# Design review of a minibinder against a phage gp6-like connector protein

The target was a phage gp6-like head-tail connector protein.

Target sequence: MAAVLVEYLDDSEPLTFKDVAAQCRIDDDDERDFIERIVIPSARQAAESKSGAAIRKARYVERIAVFPMQALSLSLGQVVRVESVVARISSSAATTTLDVSTYELVQLGRESLLAPLGECPWPNATAVTITYQAGIDLSRFPSVRSWMLLAAAWAYDHRELFAKGQALTAMPGGYAARCLRPSACRRGSDGGGSFE

Starting binder sequence: MSVLEEFIEKLEKEEVTAEDIERVLAYLEEKARDPDLYRAAERYGAMRAMELLERMLEEGLEISPGAREALVQQLRYFAYVVEEHRKRQ

Predicted structure:
């Protein structure tokens, strides 16, 4: 199973009501709750799904059955820090928290890798649980914010499709590929997935 | 007021019980049997909300403010979808 969102660590969404209201030429507050509570979070979540990276900083938990032979590729890009790696060492019923000095977080293009350090490979262990924080630095990737704004405005303008979970699929696809590739190299196809 | 809207209010007031969680989980499973609602639930986080709710039952009912916000946002979208689906019936 992929990484599971545990909790947001940022106090607010990257977009505000004012941002969307300006884009859509909304002059009053009549639909503030709809935009803030539903449209904005949905646009951000769609961008996260399409890019394969967390945008709003959050804590995630990821579980794997066993360690790989080499570096472990985490299922989200733009991991900021690894909080813990917990595993059941094969000779024990109890779980053990690995010492942080035995691994390091490595960014390789759009991927976040967890590599073992020192002379030893990963221990022989099962039920590995990795807790980490991820979130794009939007100051480095302003096009991601631009896409979210377009997505929010599009959802606001196409409410019937939005209510069916289809509005953001109907957006022009080229914008997603260009705007949401903050960690991808040009050889990747990370912006090509459906988010319908 | 729907099951989801009542639960969201209890979440925001920090008044949720295990019975409330079990009721919402059953509600989400029932609504996800409709193909249109299942697609929305899968895409915008209602299935992930079910995972967090199950964890709350297993590990206790307290969650951080950030986890509460994530859960509320996921349930709010789905509640909106369910209500709009009902209007089209």
């Amino acid at each position: 199973m992929a990484a599971v969102l545990v909790e947001y660590l940022d106090d607010s969404e990257p977009l505000t009501f004012k941002d969307v209201a300006a884009q859509c030429r909304i002059d009053d507050d009549d639909e503030r709750d709809f935009i803030e509570r539903i449209v904005i979070p949905s646009a951000r979540q769609a961008a996260e799904s399409k890019s394969g990276a967390a945008i709003r900083k959050a804590r995630y938990v990821e579980r794997i059955a066993v360690f790989p032979m080499q570096a472990l590729s985490l299922s989200l890009g733009q991991v900021v820090r690894v909080e813990s790696v917990v595993a059941r060492i094969s000779s024990s019923a109890a779980t053990t928290t690995l010492d942080v000095s035995t691994y390091e977080l490595v960014q390789l293009g759009r991927e976040s890798l967890l590599a073992p350090l020192g002379e030893c490979p990963w221990p022989n262990a099962t039920a590995v649980t990795i807790t980490y924080q991820a979130g794009i630095d939007l100051s480095r990737f302003p096009s991601v914010r631009s896409w979210m704004l377009l997505a929010a405005a599009w959802a606001y303008d196409h409410r019937e499709l939005f209510a069916k979970g289809q509005a953001l699929t109907a957006m022009p696809g080229g914008y997603a590929a260009r705007c949401l590739r903050p960690s991808a190299c040009r050889r990747g196809s990370d912006g090509g997935g459906s988010f319908e | 007021m729907s099951v989801l809207e009542e639960f969201i209010e209890k979440l925001e007031k920090e008044e949720v019980t295990a019975e409330d969680i079990e009721r919402v989980l059953a509600y989400l499973e029932e609504k996800a049997r409709d193909p249109d609602l299942y697609r929305a639930a899968e895409r915008y986080g209602a299935m992930r909300a079910m995972e967090l709710l199950e964890r709350m039952l297993e590990e206790g009912l307290e969650i951080s403010p950030g986890a509460r916000e994530a859960l509320v946002q996921q349930l709010r979208y789905f509640a909106y979808v369910v209500e709009e689906h009902r209007k089209r019936q």

All structures and binding effects described here were predicted by computation, and none was measured in a laboratory.

## The target's strands and the middle of binder helix 5

The first mutant carried R48N in binder helix 4, where the arginine had made no lasting contact with the target. The binder bearing R48N was predicted to engage the target far more tightly than the starting design did, and it became the working design. N48 lay against target V4 and L5 and hydrogen-bonded to the backbone of L5. Elsewhere, binder L52 met target V6, binder R43 met target T169, and the backbone of binder Y44 bonded to target Q45. A short amide is well suited to pairing with exposed strand backbone, and this one probably helped seat the helix along the strand.

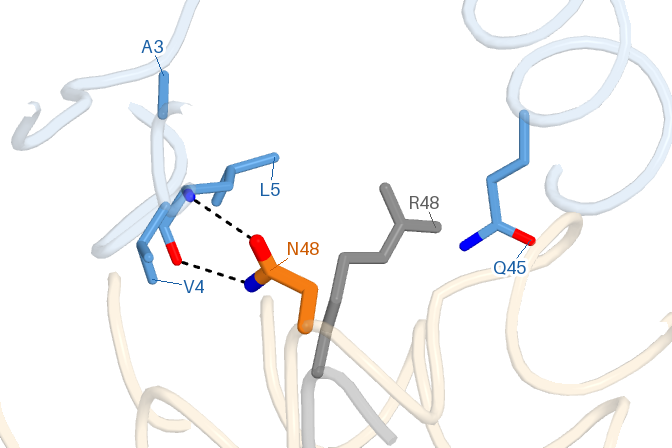
R48N is shown with the old side chain in gray, the new one in orange, and target A3, V4, L5 and Q45 in blue. Here and below, any dashes link polar atoms that lie close in one sampled model; only those that persist from model to model count as bonds in the text.

Further along helix 4, R55M replaced an arginine that had rested against target V61 and R63, close to the latter's positive charge. Carrying R55M, the binder was improved in predicted binding relative to the working design, and the substitution was kept. M55 touched target V4, V6 and V61. Binder Q73 gained a hydrogen bond to target Y8, while binder Y44 lost its contacts with target S42 and Q45. The likely benefit was the exchange of charge repulsion for a flexible, nonpolar side chain that suited the cluster of valines.

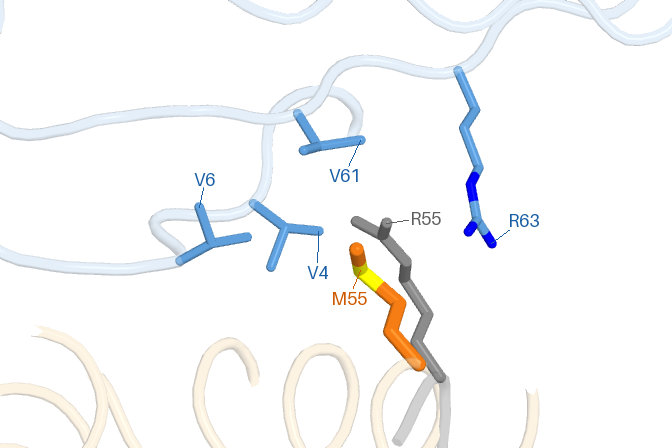
R55M is shown with target V4, V6, V61 and R63.

In binder helix 5, A70M enlarged an alanine that had sat against target Y8. In the presence of A70M, modelled binding appeared diminished, so the working design remained R48N/R55M. The methionine reached target L5 and V6 as well as Y8, and binder Q73 added a hydrogen bond to target R56. These added contacts did not account for the loss. One possibility was that the helix lay too close to the strand to take a long side chain without strain.

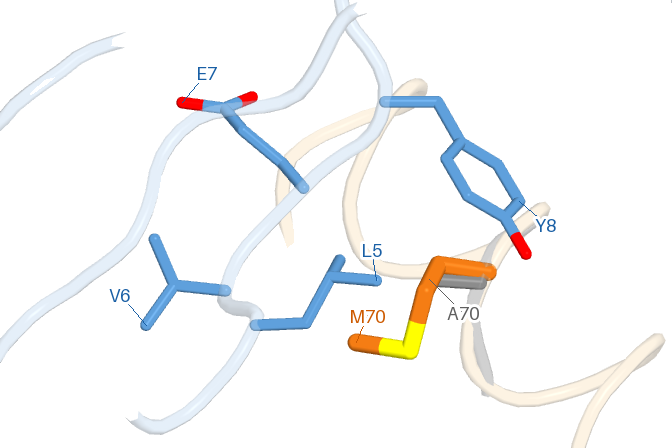
A70M is shown beside target L5, V6, E7 and Y8.

Q73E put a charge on a binder glutamine that had hydrogen-bonded to target Y8, E13 and R44 and leaned on target P41. This mutant was expected to engage the target about as tightly as the working design did, and it was not kept. E73 formed salt bridges with target R44 and R56, bonded to target Y8 and Q45, and stayed against P41. It also lay near the negative charge of target E13, formerly a hydrogen-bond partner. That repulsion, with the cost of shielding a charge from water, may have cancelled the value of the salt bridges.

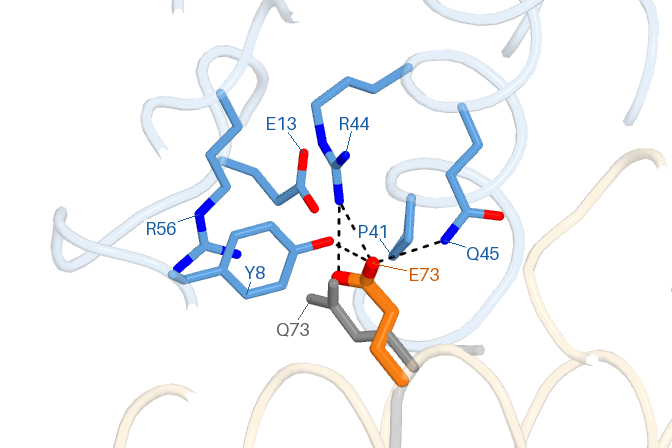
Q73E is shown among target Y8, E13, P41, R44, Q45 and R56.

One helical turn on, Y77I removed a binder tyrosine that had contacted target I38, S42 and F162 and hydrogen-bonded to the F162 backbone. With Y77I, the binder showed improved computed binding, and the working design became R48N/R55M/Y77I. I77 gave up F162 and nestled against I38, P41 and S42 on the target helix. Binder Y44 regained target S42, and the backbone of binder G45 bonded to target Q45. Binder R88 shifted from target K164 to E160, and binder Y80 left target A163. A compact, branched hydrocarbon probably fitted this helical surface better than the long aromatic side chain had, even at the price of a hydrogen bond.

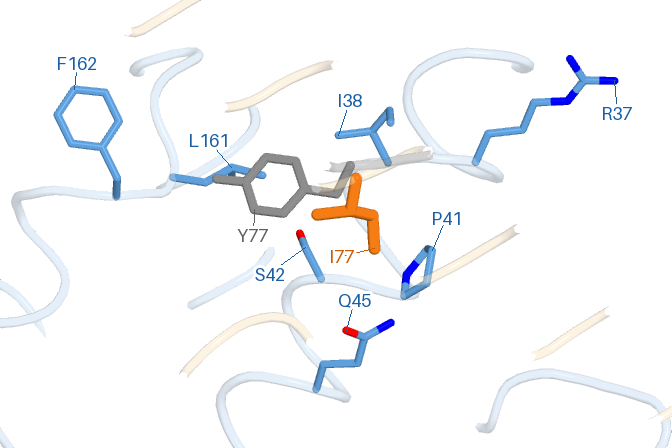
Y77I is shown with target I38, P41, S42 and F162 and their neighbours.

## Binder helix 3 and the surfaces at target V4 and D11

E51H changed a glutamate in binder helix 4 that had lain against target V4. In its presence, predicted binding appeared unaffected, and the working design retained E51. The histidine touched the same valine. Binder R43 picked up target L168, while the bond between binder G45 and target Q45 was lost. Either side chain at position 51 seemed able to cover V4, with no evident advantage from the ring.

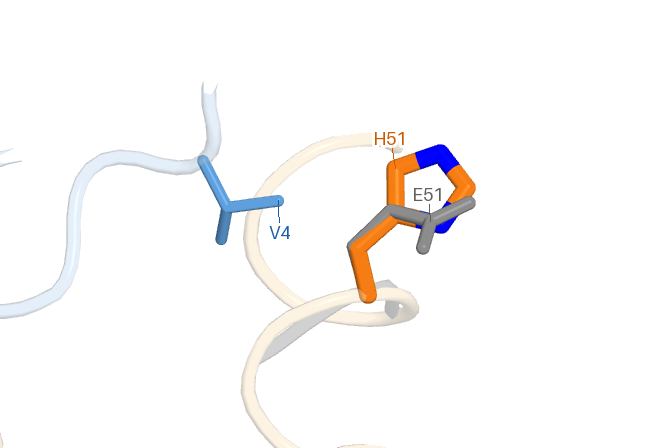
E51H is shown next to target V4.

In binder helix 3, D36A trimmed an aspartate that had been in contact with target F162. The binder bearing D36A was computed to hold the target about as tightly as the working design did, and the substitution was set aside. The alanine only grazed target G165. A carboxylate is a poor partner for a phenyl ring, so the lost contact had probably been worth little.

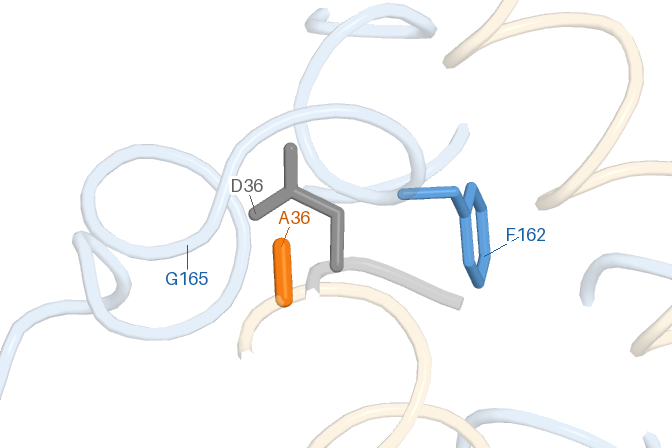
D36A is shown with target F162 and G165.

G66K added a side chain early in binder helix 5, where the glycine had shared a backbone-to-backbone hydrogen bond with target Y8. Carrying G66K, the binder was essentially unchanged in predicted binding, and the working design kept its glycine. K66 preserved the backbone bond, lay along target Y8 and D11, and formed a salt bridge with D11. Binder N48 and A67 also gained contact with target V4 and E7, respectively. However, the lysine came near target R56, and that repulsion may have offset the attraction to D11.

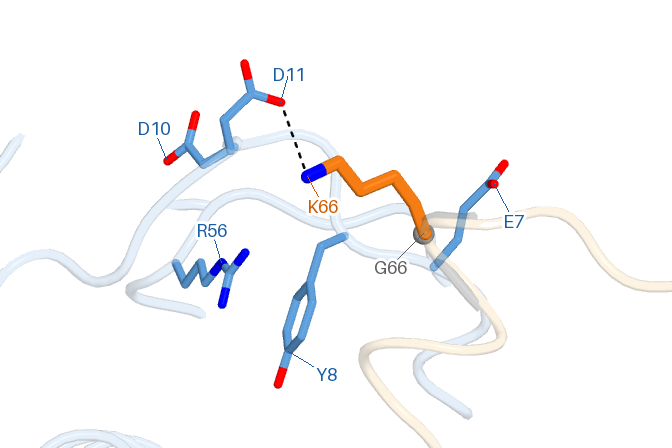
G66K is shown with target E7, Y8, D10, D11 and R56.

Back in helix 3, R43I replaced a binder arginine that had touched target A46 and bonded through its own backbone to target S49. With R43I present, modelled binding appeared unaffected, and the mutant was not carried forward. Isoleucine reproduced both interactions, which suggested that neither depended on the arginine's length or charge.

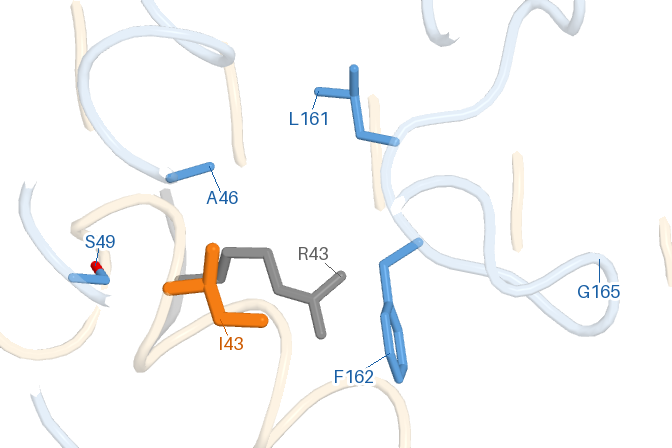
R43I is shown with target A46, S49, L161, F162 and G165.

## Around target Y8, Q45 and R63

A70H placed a ring where the binder's alanine had met target Y8. The binder bearing A70H was predicted to engage the target less tightly than the working design did, and alanine stayed. H70 contacted target L5 and Y8 and hydrogen-bonded to the L5 backbone, and binder Y44 gained target A46. At the same time, the backbone bond between binder G66 and target Y8 disappeared, as did the bond from binder G45 to target Q45. Taken with A70M, this suggested that extra bulk here, polar or not, disturbed the close approach of helix 5 to the strand.

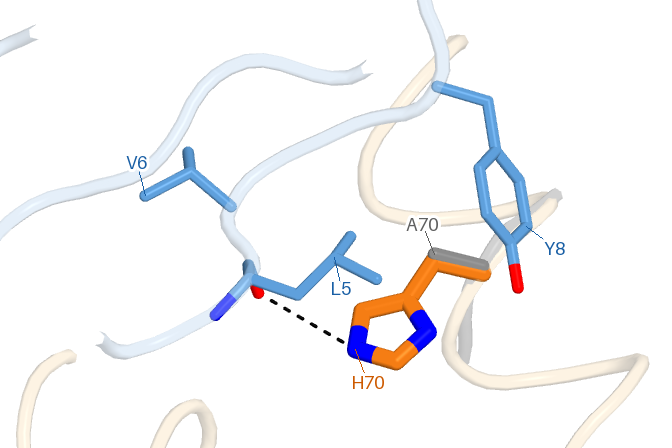
A70H is shown beside target L5, V6 and Y8.

Q74S shortened a glutamine in binder helix 5 that had only brushed target L5, Y8 and Q45. Carrying Q74S, the binder was about level with the working design in computed binding, and the substitution was dropped. The serine hydrogen-bonded to target Q45, and binder N48 gained contact with target V4. Because binder G45 lost its own bond to Q45, the target glutamine may simply have traded one partner for another.

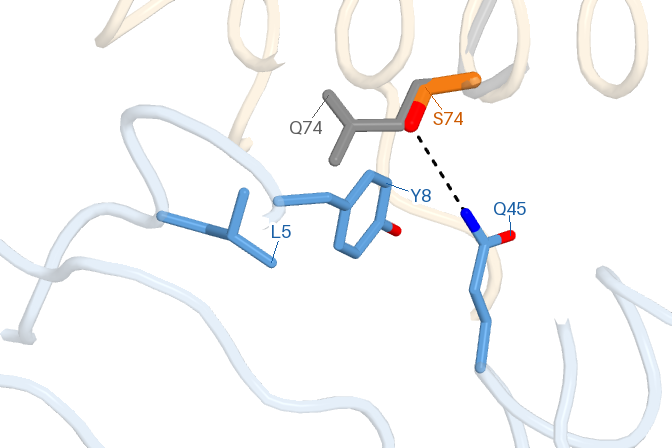
Q74S is shown with target L5, Y8 and Q45.

In binder helix 4, E58Q neutralized a glutamate that had been in marginal contact with target R63. In the presence of E58Q, predicted binding appeared unaffected, and the working design stood. Q58 had no persistent partner on the target, although binder R43 and Y44 gained hydrogen bonds to the backbone of target G165 and A167, respectively. Position 58 probably lay too far toward the rim for its charge to matter much.

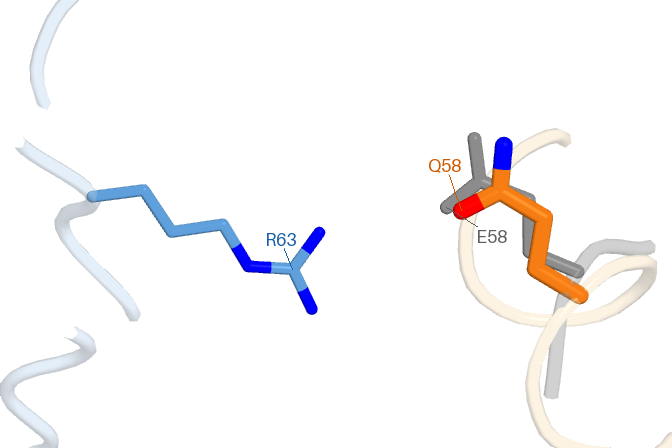
E58Q is shown near target R63.

A67Y introduced a large aromatic residue into binder helix 5, where alanine had made only glancing contact with target V6 and E7. This mutant was expected to bind about as tightly as the working design, and it was not adopted. The tyrosine merely skimmed V6, while binder R43 gained a bond to the backbone of target G165. The ring apparently had enough room but found no pocket to fill.

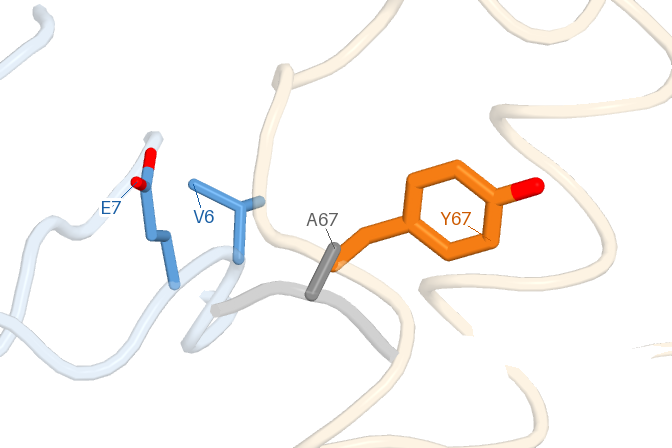
A67Y is shown with target V6 and E7.

## The target's A46 helix, E160 loop and L5 strand

R43F put a phenyl ring in place of the binder arginine that had rested on target A46, with its backbone bonded to target S49. Carrying R43F, the binder was effectively unchanged in modelled binding, so the working design retained R43. F43 kept the backbone bond and spread over target A46, S49, K50, F162 and A167, while the bond between binder G45 and target Q45 was lost. The contacts did not clearly explain why this broader footprint brought no gain.

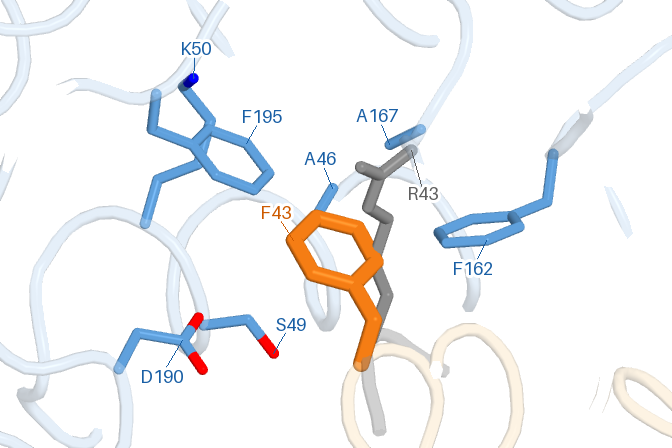
R43F is shown with target A46, S49, K50, F162, A167, D190 and F195.

R43E reversed the charge of the same binder arginine, beside target A46 and S49. In its presence, computed binding appeared unaffected, and the working design was left as it was. E43 still touched A46 but lacked the backbone bond to S49. With positive, negative, aliphatic and aromatic residues all faring alike, the side chain at this position seemed to contribute little.

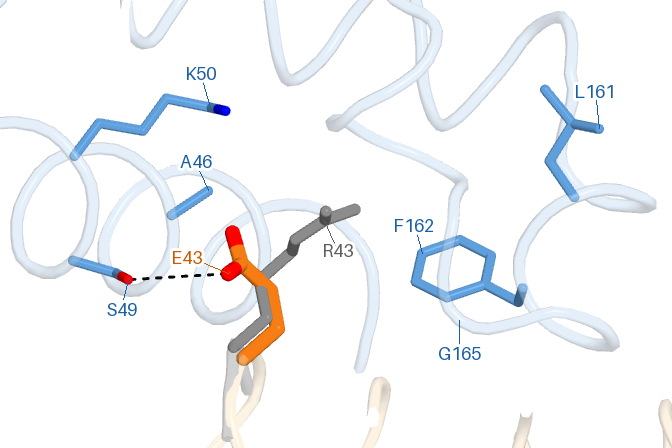
R43E is shown with target A46, S49, K50, L161, F162 and G165.

Near the binder's C-terminus, R88Y replaced an arginine that had lain against target E160 and formed a salt bridge with it. The binder bearing R88Y was predicted to engage the target about as tightly as the working design did, and arginine was retained. Y88 contacted target A163 instead. Binder Y44 gained target A46 and took over from binder G45 in bonding to target Q45, and binder A67 met target E7. The salt bridge may have been weak at this end of the helix, or the new contacts may have made up for it.

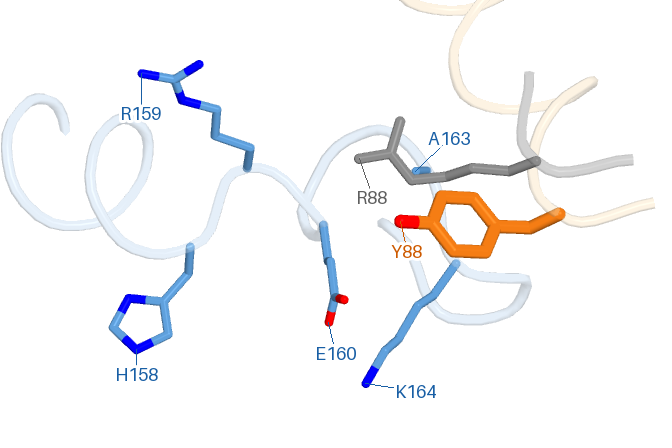
R88Y is shown with target H158, R159, E160, A163 and K164.

N48W exchanged the asparagine in binder helix 4, which had touched target L5 and hydrogen-bonded to its backbone, for a tryptophan. Carrying N48W, the binder was impaired in predicted binding relative to the working design, and N48 stayed. The indole covered target A3, V4, L5 and Y60, and binder Y44 and L52 gained target A46 and V4, respectively, but the bond to the L5 backbone was gone. Since both arginine and tryptophan lacked that bond and fared worse than asparagine, a short polar fit to the strand probably mattered more than the area covered.

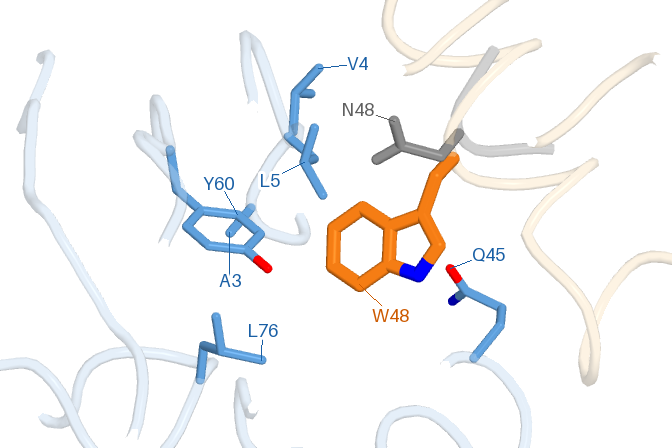
N48W is shown with target A3, V4, L5, Q45, Y60 and L76.

## The interface as a whole

The best design overall was R48N/R55M/Y77I. Its predicted binding was far better than that of the starting design, and its interface was modelled with confidence.

Final binder sequence: MSVLEEFIEKLEKEEVTAEDIERVLAYLEEKARDPDLYRAAERYGAMNAMELLEMMLEEGLEISPGAREALVQQLRIFAYVVEEHRKRQ

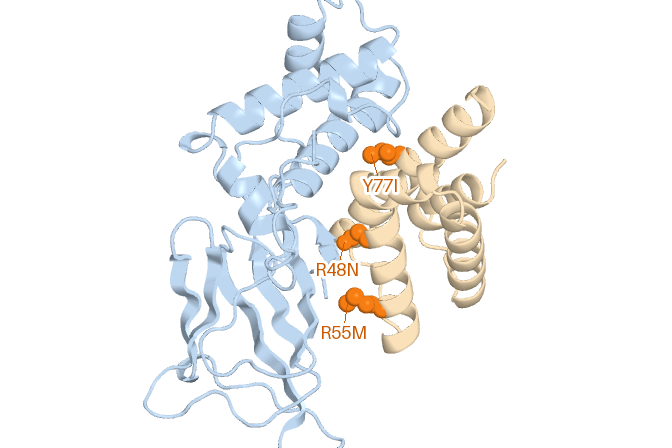
The final complex is shown with the target in pale blue, the binder in pale orange, and the side chains that differ from the start as orange spheres.

Several binder residues were never varied, so their value could only be inferred from the modelled structure. Y44, Y80, V81 and H85 gathered around target L161 and F162, with Y80 also reaching target F34 and I38, and binder L52 covered target V6. Binder E59 and E69 formed salt bridges with target R63 and R56, respectively, and binder S64 bonded to target E7. Among the varied binder positions, 36, 43, 51, 58, 66, 67, 73, 74 and 88 accepted the substitutions tried with little predicted effect, even when salt bridges were made or broken.

For this target, the predictions favored a short hydrogen-bonding residue, asparagine, at binder position 48 to meet the backbone of target L5. They favored a nonpolar methionine at 55 over the target's strand valines, a compact isoleucine at 77 against target I38, P41 and S42, and a small alanine at 70 beside target Y8. They disfavored a positive charge at 55 next to target R63, tyrosine at 77, and bulky side chains at 48 or 70, even where that bulk touched more of the target.